User: The target is the Nitrosopumilus output domain-containing protein from Thermococcus, and the binder is a nanobody. Residues are numbered sequentially along each chain.

Target sequence: MSDPRVGSAMVTATAKEILRRLGRPFEATITAYLNSKYDKGIEIIEEDPRKFYSALKELFGEFAAKIFIYNLVAELHLPVKSTEIEDLLQILEEYIGG

Starting binder sequence: QVQLQESGGGLVQAGGSLRLSCAASGRTLSDYAMGWFRQAPGTEREFVAAIIWSSGSAYYADSVKGRFTISIDKAKNTVYLQMNSLKPEDTAVYYCAALGSDESLFLKAYWGQGTQVTVSS

Backbone model:
Amino acid sequence: MSDPRVGSAMVTATAKEILRRLGRPFEATITAYLNSKYDKGIEIIEEDPRKFYSALKELFGEFAAKIFIYNLVAELHLPVKSTEIEDLLQILEEYIGG
Amino acid sequence: QVQLQESGGGLVQAGGSLRLSCAASGRTLSDYAMGWFRQAPGTEREFVAAIIWSSGSAYYADSVKGRFTISIDKAKNTVYLQMNSLKPEDTAVYYCAALGSDESLFLKAYWGQGTQVTVSS
């Protein structure tokens, strides 16, 4: 049985896995950023993927942030019809809300 | 493409201060987050502090907040870590890191060689 809470947790887990494959400093750095700005960790992506994207963009640049979101959507096996960041964020928002 | 060289490590008594430097060459750092990490024997490398080069915004591990300050000198292409009120637990090799994407489109971490900090009790 699918539970919206379980689907949202999969987004966080997948994001952490991608960060860990890039190297430990990336997860640690974005976690420190999110804690400072929002008193949250990586799980903020379950509440507001756009805040998470903005954090990636500020820390690592827009280009890297877009690639990260694309990889996240792809690894969640979500339907990707476009590489535009707005479309990708919308897909994530629908997945989290569903 | 980015070369990082740490300096400023050494032996210091507990309660003392030390300033680490990280000189960068090869590329400008305008699109990078810069960080300091440390590794004690038998442990994994852990986060200490980070600064966003463009904005100067800084972030710290809880264990060092209020004692350590990360800063940049853009003219010298250098990142600093001012370490005050040092404790034996701060003993580690300190590594500078540059975090960002390069022309390969992937996020990469560039590391220095490390500088030893030893805090005696």

Every structure and every outcome discussed here is computed by a structure prediction model; none of the binding has been measured in an assay.

The first design is Ser101Gly, in CDR3. In the starting binder, Ser101 only grazes the target's Phe60 and Ala64. Weaker or stronger: the binder with Ser101Gly?

Expert: Neither, by prediction; it ranks about level with the starting binder, which stays the running best. Gly101 has no lasting contact with the target. The serine's touch was so light that losing it probably costs little.

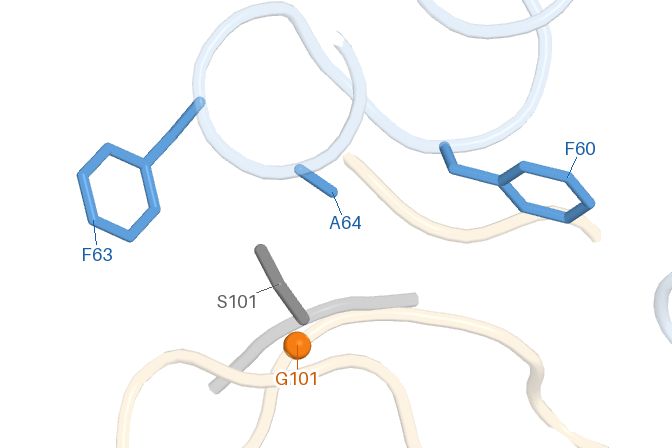
Ser101Gly near the target's Phe60, Phe63 and Ala64, with the old side chain in gray, the new residue in orange and the target in blue. Here and below, any dashes link polar atoms that lie close in one sampled model; the text goes by what most predictions agree on, which may be fewer bonds.

User: Next, two CDR3 mutations together: Leu105Tyr + Leu107Val. Leu105 packs against the target's Phe63, while Leu107 sits among Leu22, Phe26, Phe60 and Ala64. Does the pair raise, lower or preserve binding to the target?

Expert: It is predicted to lower it, so the starting binder is kept. Tyr105 still packs on Phe63 and adds Ile67, but Val107 no longer reaches Phe60. Valine is smaller than leucine and may fill the greasy pocket less well, though the two mutations came together and their effects can't be separated.

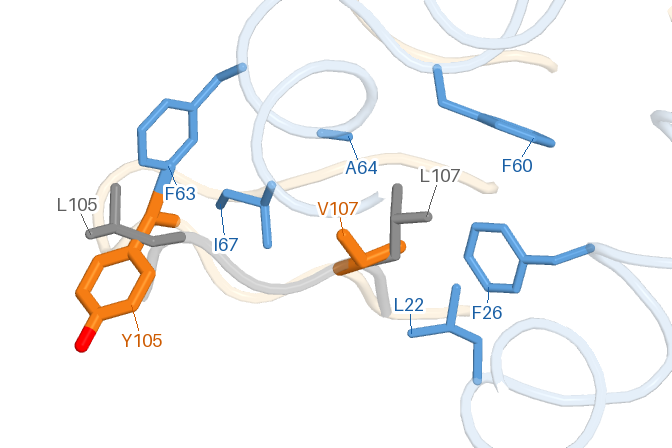
Leu105Tyr + Leu107Val beside the target's Leu22, Phe26, Phe60, Phe63, Ala64 and Ile67.

User: Now Lys108Phe, also in CDR3. Lys108 has just a glancing contact with the target's Phe26. Is the Lys108Phe variant worse at binding than the running best?

Expert: Yes, it is predicted to be worse, and it is dropped. Phe108 has the same glancing contact with Phe26 as the lysine did, so the contacts don't explain the drop.

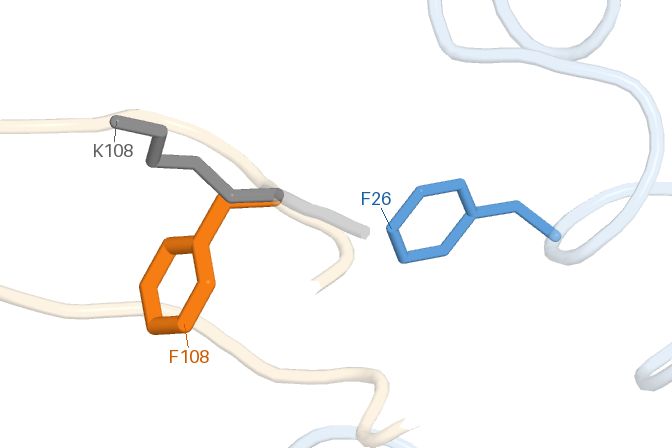
Lys108Phe near the target's Phe26.

User: What about Met34Ile + Lys108Tyr? Met34, in CDR1, has no lasting contact with the target, and Lys108 is again the residue brushing Phe26. Does this variant weaken or strengthen the association of the binder with the target?

Expert: It is predicted to do neither, and the running best is unchanged. Ile34 also stays clear of the target, and Tyr108 brushes Phe26 much as the lysine did. With so little altered at the interface, a similar ranking is unsurprising.

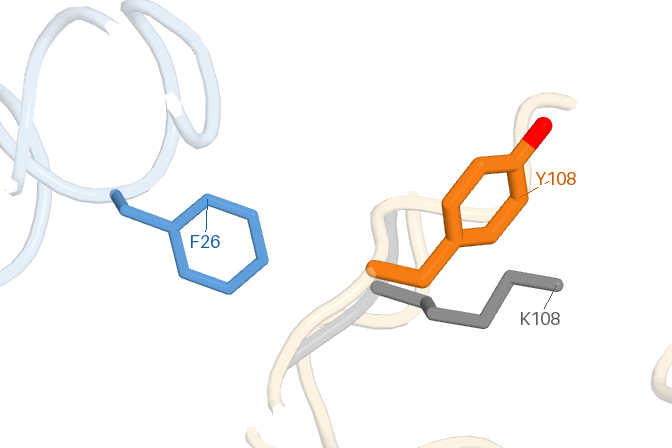
Lys108Tyr, from the design that also carries Met34Ile, near the target's Phe26.

User: Back to position 101, with Ser101Ala. The serine it replaces has only that light touch on the target's Phe60 and Ala64. Weaker or stronger?

Expert: Neither; the prediction puts it level with the running best, which stays as it was. Ala101 makes no lasting contact. As with glycine, a weak contact seems to have been given up at little cost.

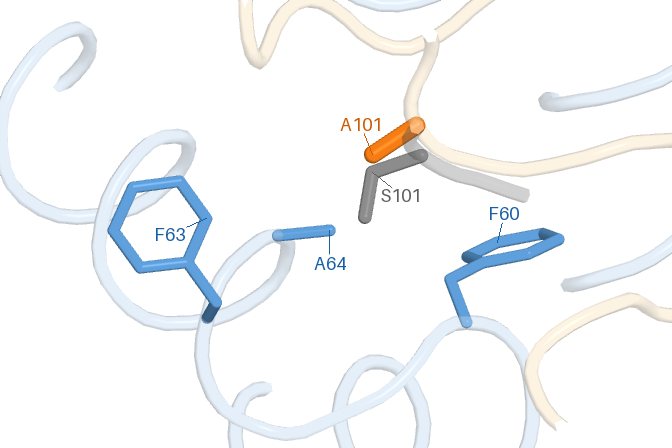
Ser101Ala near the target's Phe60, Phe63 and Ala64.

User: Next is Tyr59Ala, in CDR2. Tyr59 packs against the target's Ala32, Tyr33 and Ser36. Does removing that large ring raise, lower or preserve binding?

Expert: It is predicted to raise it, and Tyr59Ala is carried forward as the new running best. Ala59 still packs on Ala32 and Tyr33, giving up only Ser36. A small side chain may simply fit more comfortably against this part of the helix than a bulky one.

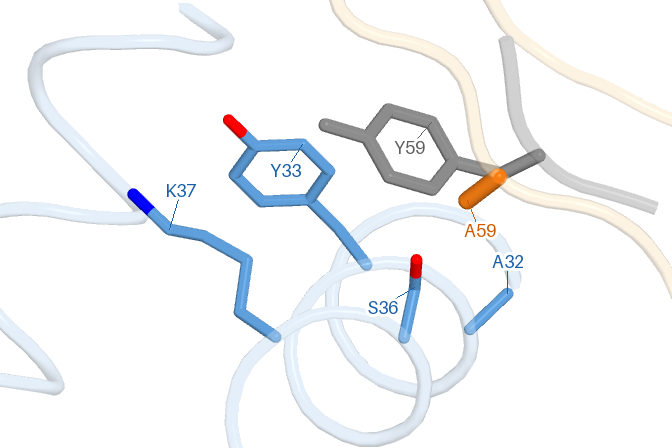
Tyr59Ala against the target's Ala32, Tyr33, Ser36 and Lys37.

User: On that background, take Leu99Phe + Ser101Met, both in CDR3. Leu99 packs on the target's Pro25, Phe26, Thr29 and Phe60, and Ser101 lightly touches Phe60 and Ala64. Is this variant worse at binding than the running best?

Expert: No, the two are predicted to be comparable, so the running best stands. Phe99 keeps Pro25, Phe26 and Phe60 but loses Thr29, while Met101 now packs on Phe63 and Ala64. The gain and the loss may offset each other, but the pair can't show what either mutation does alone.

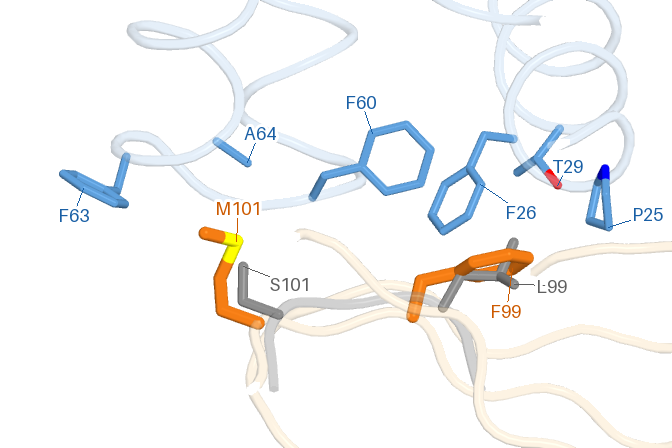
Leu99Phe + Ser101Met among the target's Pro25, Phe26, Thr29, Phe60, Phe63 and Ala64.

User: Lys108Tyr now comes up by itself, on the Tyr59Ala background. The lysine still grazes the target's Phe26. Does the mutation weaken or strengthen the association of the binder with the target?

Expert: It is predicted to weaken it, and it is not kept. Tyr108 grazes Phe26 just as the lysine did, but elsewhere the binder's Leu99 stops packing on Phe60. That lost nonpolar contact may contribute to the drop.

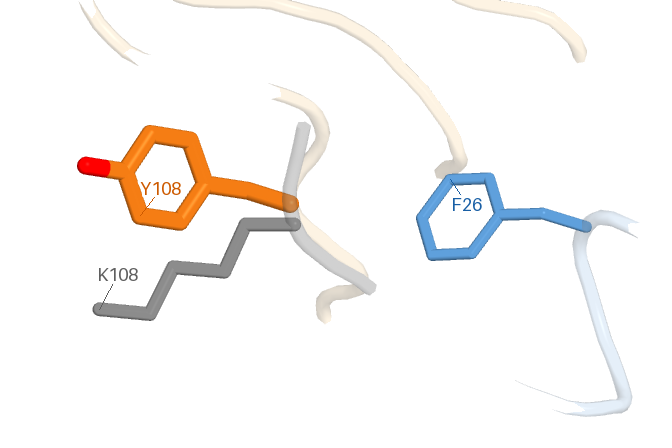
Lys108Tyr alone, near the target's Phe26.

User: Ala109Ser is next, near the end of CDR3. Ala109 packs on the target's Phe26. Weaker or stronger: the binder with Ala109Ser?

Expert: Neither, according to the prediction, and the running best stays put. Ser109 still packs on Phe26. Serine is only slightly larger than alanine, so the fit is probably little disturbed.

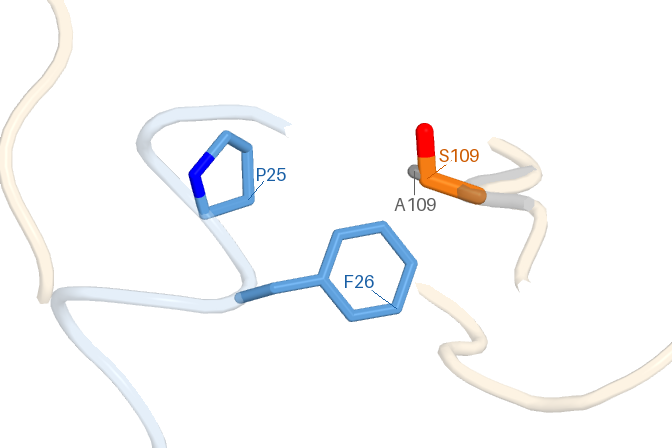
Ala109Ser beside the target's Pro25 and Phe26.

User: And Ala109Gly, which strips the side chain from that same residue packed on Phe26? Does it raise, lower or preserve binding?

Expert: It is predicted to lower it, so Ala109 remains. Gly109 has only a faint contact with Phe26. Glycine has no side chain to pack against the ring, which is the likely reason for the loss.

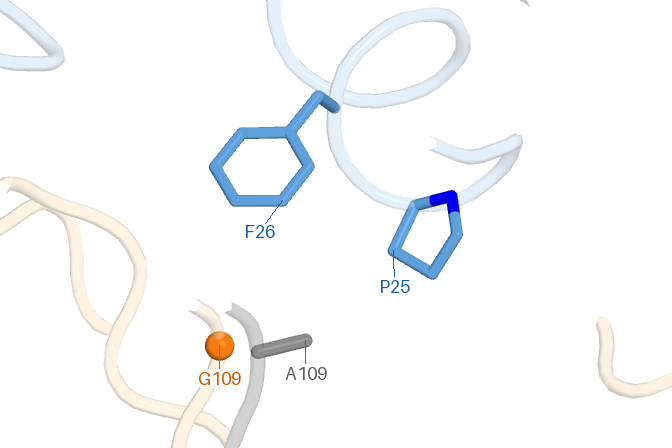
Ala109Gly beside the target's Pro25 and Phe26.

User: In CDR2, consider Ala58Val. Ala58 lightly touches the target's Ser36. Is the Ala58Val variant worse at binding than the running best?

Expert: No, they are predicted to be comparable, and the running best is unchanged. Val58 makes a hydrogen bond to Ser36 through its backbone. The extra bond doesn't show up as a better ranking, and the contacts don't say why.

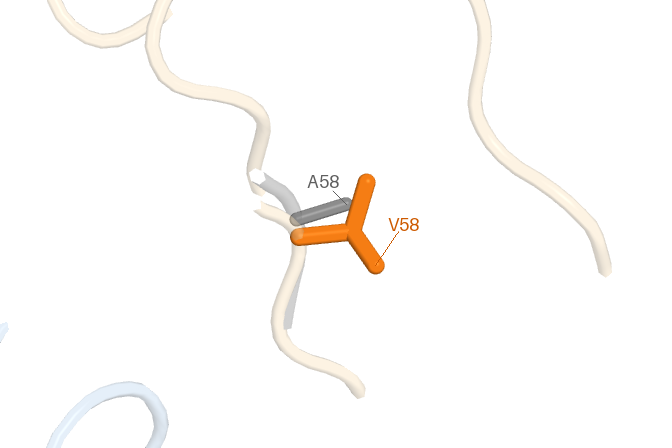
Ala58Val in CDR2, with no target residue close enough to be drawn.

User: Position 108 again, this time Lys108Ile. The lysine's only contact is its slight one with the target's Phe26. Does this variant weaken or strengthen the association?

Expert: It is predicted to do neither, and it isn't carried forward. Ile108 touches Phe26 just as slightly, though the binder's Ala33 loses its packing on Leu59. Why that loss carries no visible penalty isn't clear from the contacts.

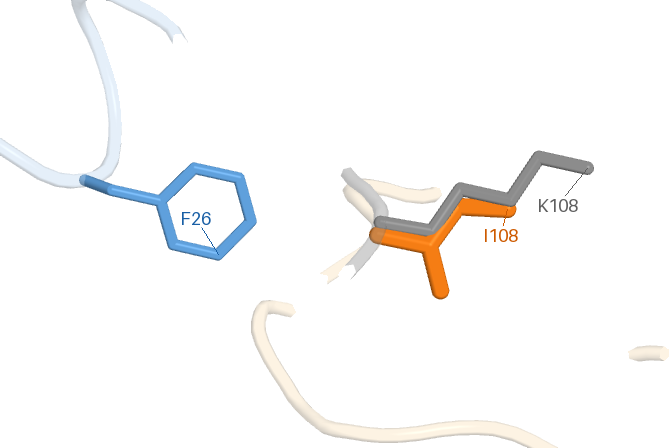
Lys108Ile near the target's Phe26.

User: Now Leu107Phe. Leu107 packs on the target's Leu22, Phe26, Phe60 and Ala64. Weaker or stronger with the larger aromatic ring?

Expert: Neither; it is predicted to rank alongside the running best, which is retained. Phe107 packs on the same four residues. Ala33 gains a backbone-to-backbone hydrogen bond with Leu59, while Leu105 lets go of Phe63. Both side chains are large and nonpolar, which probably explains why either serves here.

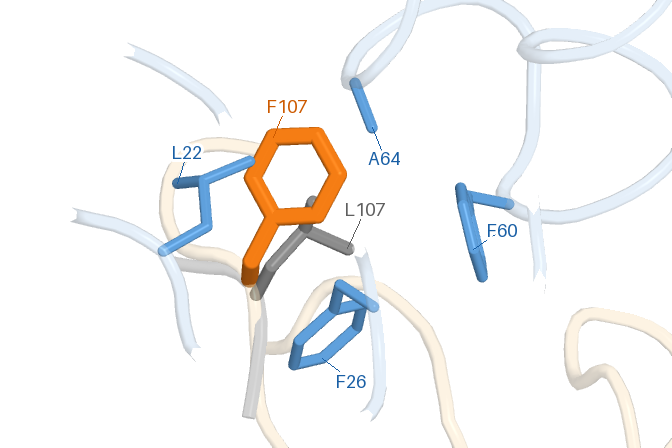
Leu107Phe among the target's Leu22, Phe26, Phe60 and Ala64.

User: Position 59 returns with Ala59Leu. The alanine packs on the target's Ala32 and Tyr33. Does the leucine raise, lower or preserve binding?

Expert: It is predicted to lower it, and Ala59 stays. Leu59 of the binder packs on the same two residues, but Ala33 loses its contact with the target's own Leu59, and Phe47 loses Thr29. The added bulk may be pushing neighboring contacts apart, in keeping with the result for Tyr59Ala.

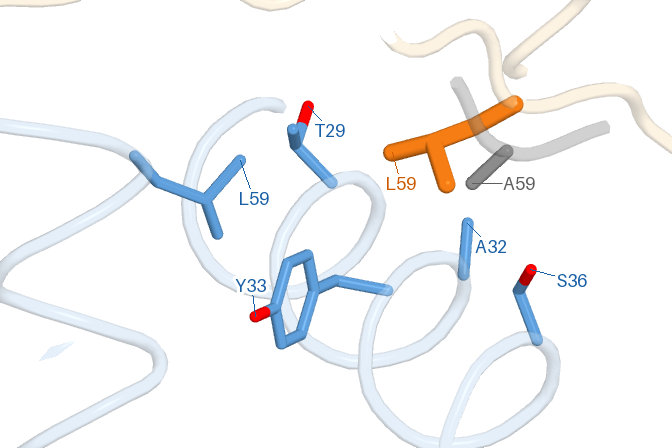
Ala59Leu near the target's Thr29, Ala32, Tyr33, Ser36 and Leu59.

User: Next, Ala33Thr + Lys108Tyr. In CDR1, Ala33 packs on the target's Leu59; in CDR3, Lys108 brushes Phe26. Is this variant worse at binding than the running best?

Expert: No, it is predicted to be better, and both mutations are carried forward. Thr33 still packs on Leu59 and its side chain adds a hydrogen bond to that residue's backbone. Tyr108 merely brushes Phe26. Nearby, Phe106 now packs on Leu22, Ala64 and Ile67, while Leu105 leaves Phe63. Threonine's polar group offers a plausible reason, since Lys108Tyr alone ranked worse on the preceding background, but Ala33Thr was never tried alone.

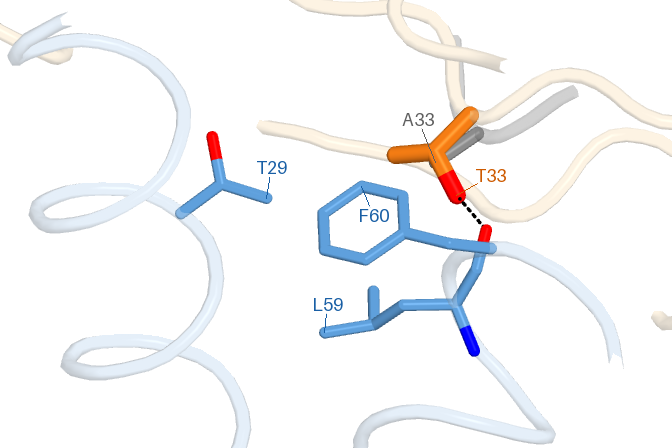
Ala33Thr, from the design that also carries Lys108Tyr, near the target's Thr29, Leu59 and Phe60.

User: On this new background, Leu105Gly. Leu105 now has no lasting contact with the target. Does the mutation weaken or strengthen the association of the binder with the target?

Expert: It is predicted to strengthen it, and Leu105Gly becomes the running best. Gly105 lightly touches Phe63, Ala64 and Ile67, and Phe106 gives up its three packing contacts. In exchange, Ser57 packs on Tyr33, the backbone of Ala58 hydrogen-bonds to Ser36, and the side chain of Ser101 hydrogen-bonds to the backbone of Phe60. Losing a bulky side chain that had no contact to give may let the loop settle differently.

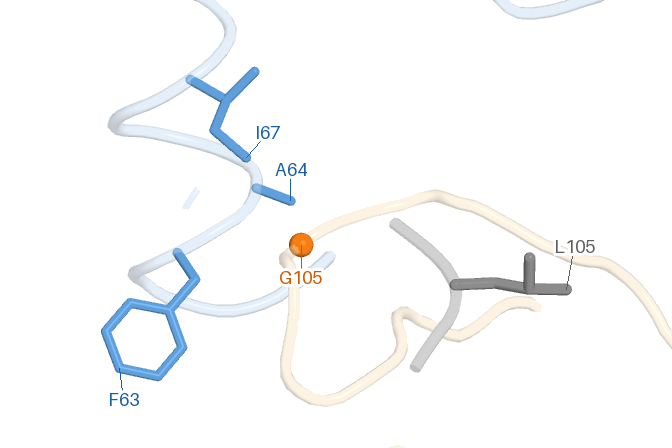
Leu105Gly near the target's Phe63, Ala64 and Ile67, with the old binder laid onto the new pose.

User: Which design ends up best overall?

Expert: That last one, which combines Tyr59Ala, Ala33Thr, Lys108Tyr and Leu105Gly. It is predicted to bind far better than the starting binder, with a confidently modelled interface.

Final binder sequence: QVQLQESGGGLVQAGGSLRLSCAASGRTLSDYTMGWFRQAPGTEREFVAAIIWSSGSAAYADSVKGRFTISIDKAKNTVYLQMNSLKPEDTAVYYCAALGSDESGFLYAYWGQGTQVTVSS

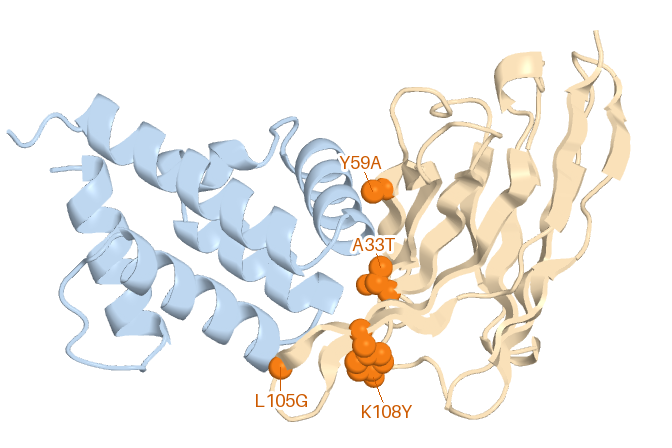
The whole final complex, with the target in pale blue, the binder in pale orange and the side chains that differ from the start as orange spheres.

User: So what does this target want from a binder?

Expert: The predictions favor a largely nonpolar surface laid against the target's helices, with a few well-placed polar contacts. In CDR3, position 107 needs a large nonpolar side chain to pack on Leu22, Phe26 and Phe60. Leucine and phenylalanine rank alike there; valine appeared only in a losing pair, so the case against it is tentative. Leu99 packs on Phe26, Thr29 and Phe60. Position 109 favors alanine or serine over glycine.

In CDR2, position 59 favors alanine; tyrosine and leucine both rank lower, so avoid bulk there. Ile52 covers Tyr33, Glu58 and Leu59. In CDR1, threonine at 33 looks promising for its bond to the backbone of Leu59, though it was tested only alongside Lys108Tyr.

The framework contributes too: Phe37 and Trp111 pack on Pro25, Phe47 on Ala28, Thr29 and Ala32, and Glu44 pairs its negative charge with Arg24. None of these four was varied, so keeping them is the cautious choice.

Position 105 favors glycine in the final background, while tyrosine was tried only in that losing pair with valine. Position 101 tolerates small changes, at least before its serine gained the bond to Phe60. Position 108 is the least settled: phenylalanine ranks worse, isoleucine about the same, and tyrosine varies with its background and partner mutations, so an aromatic side chain there is no dependable gain.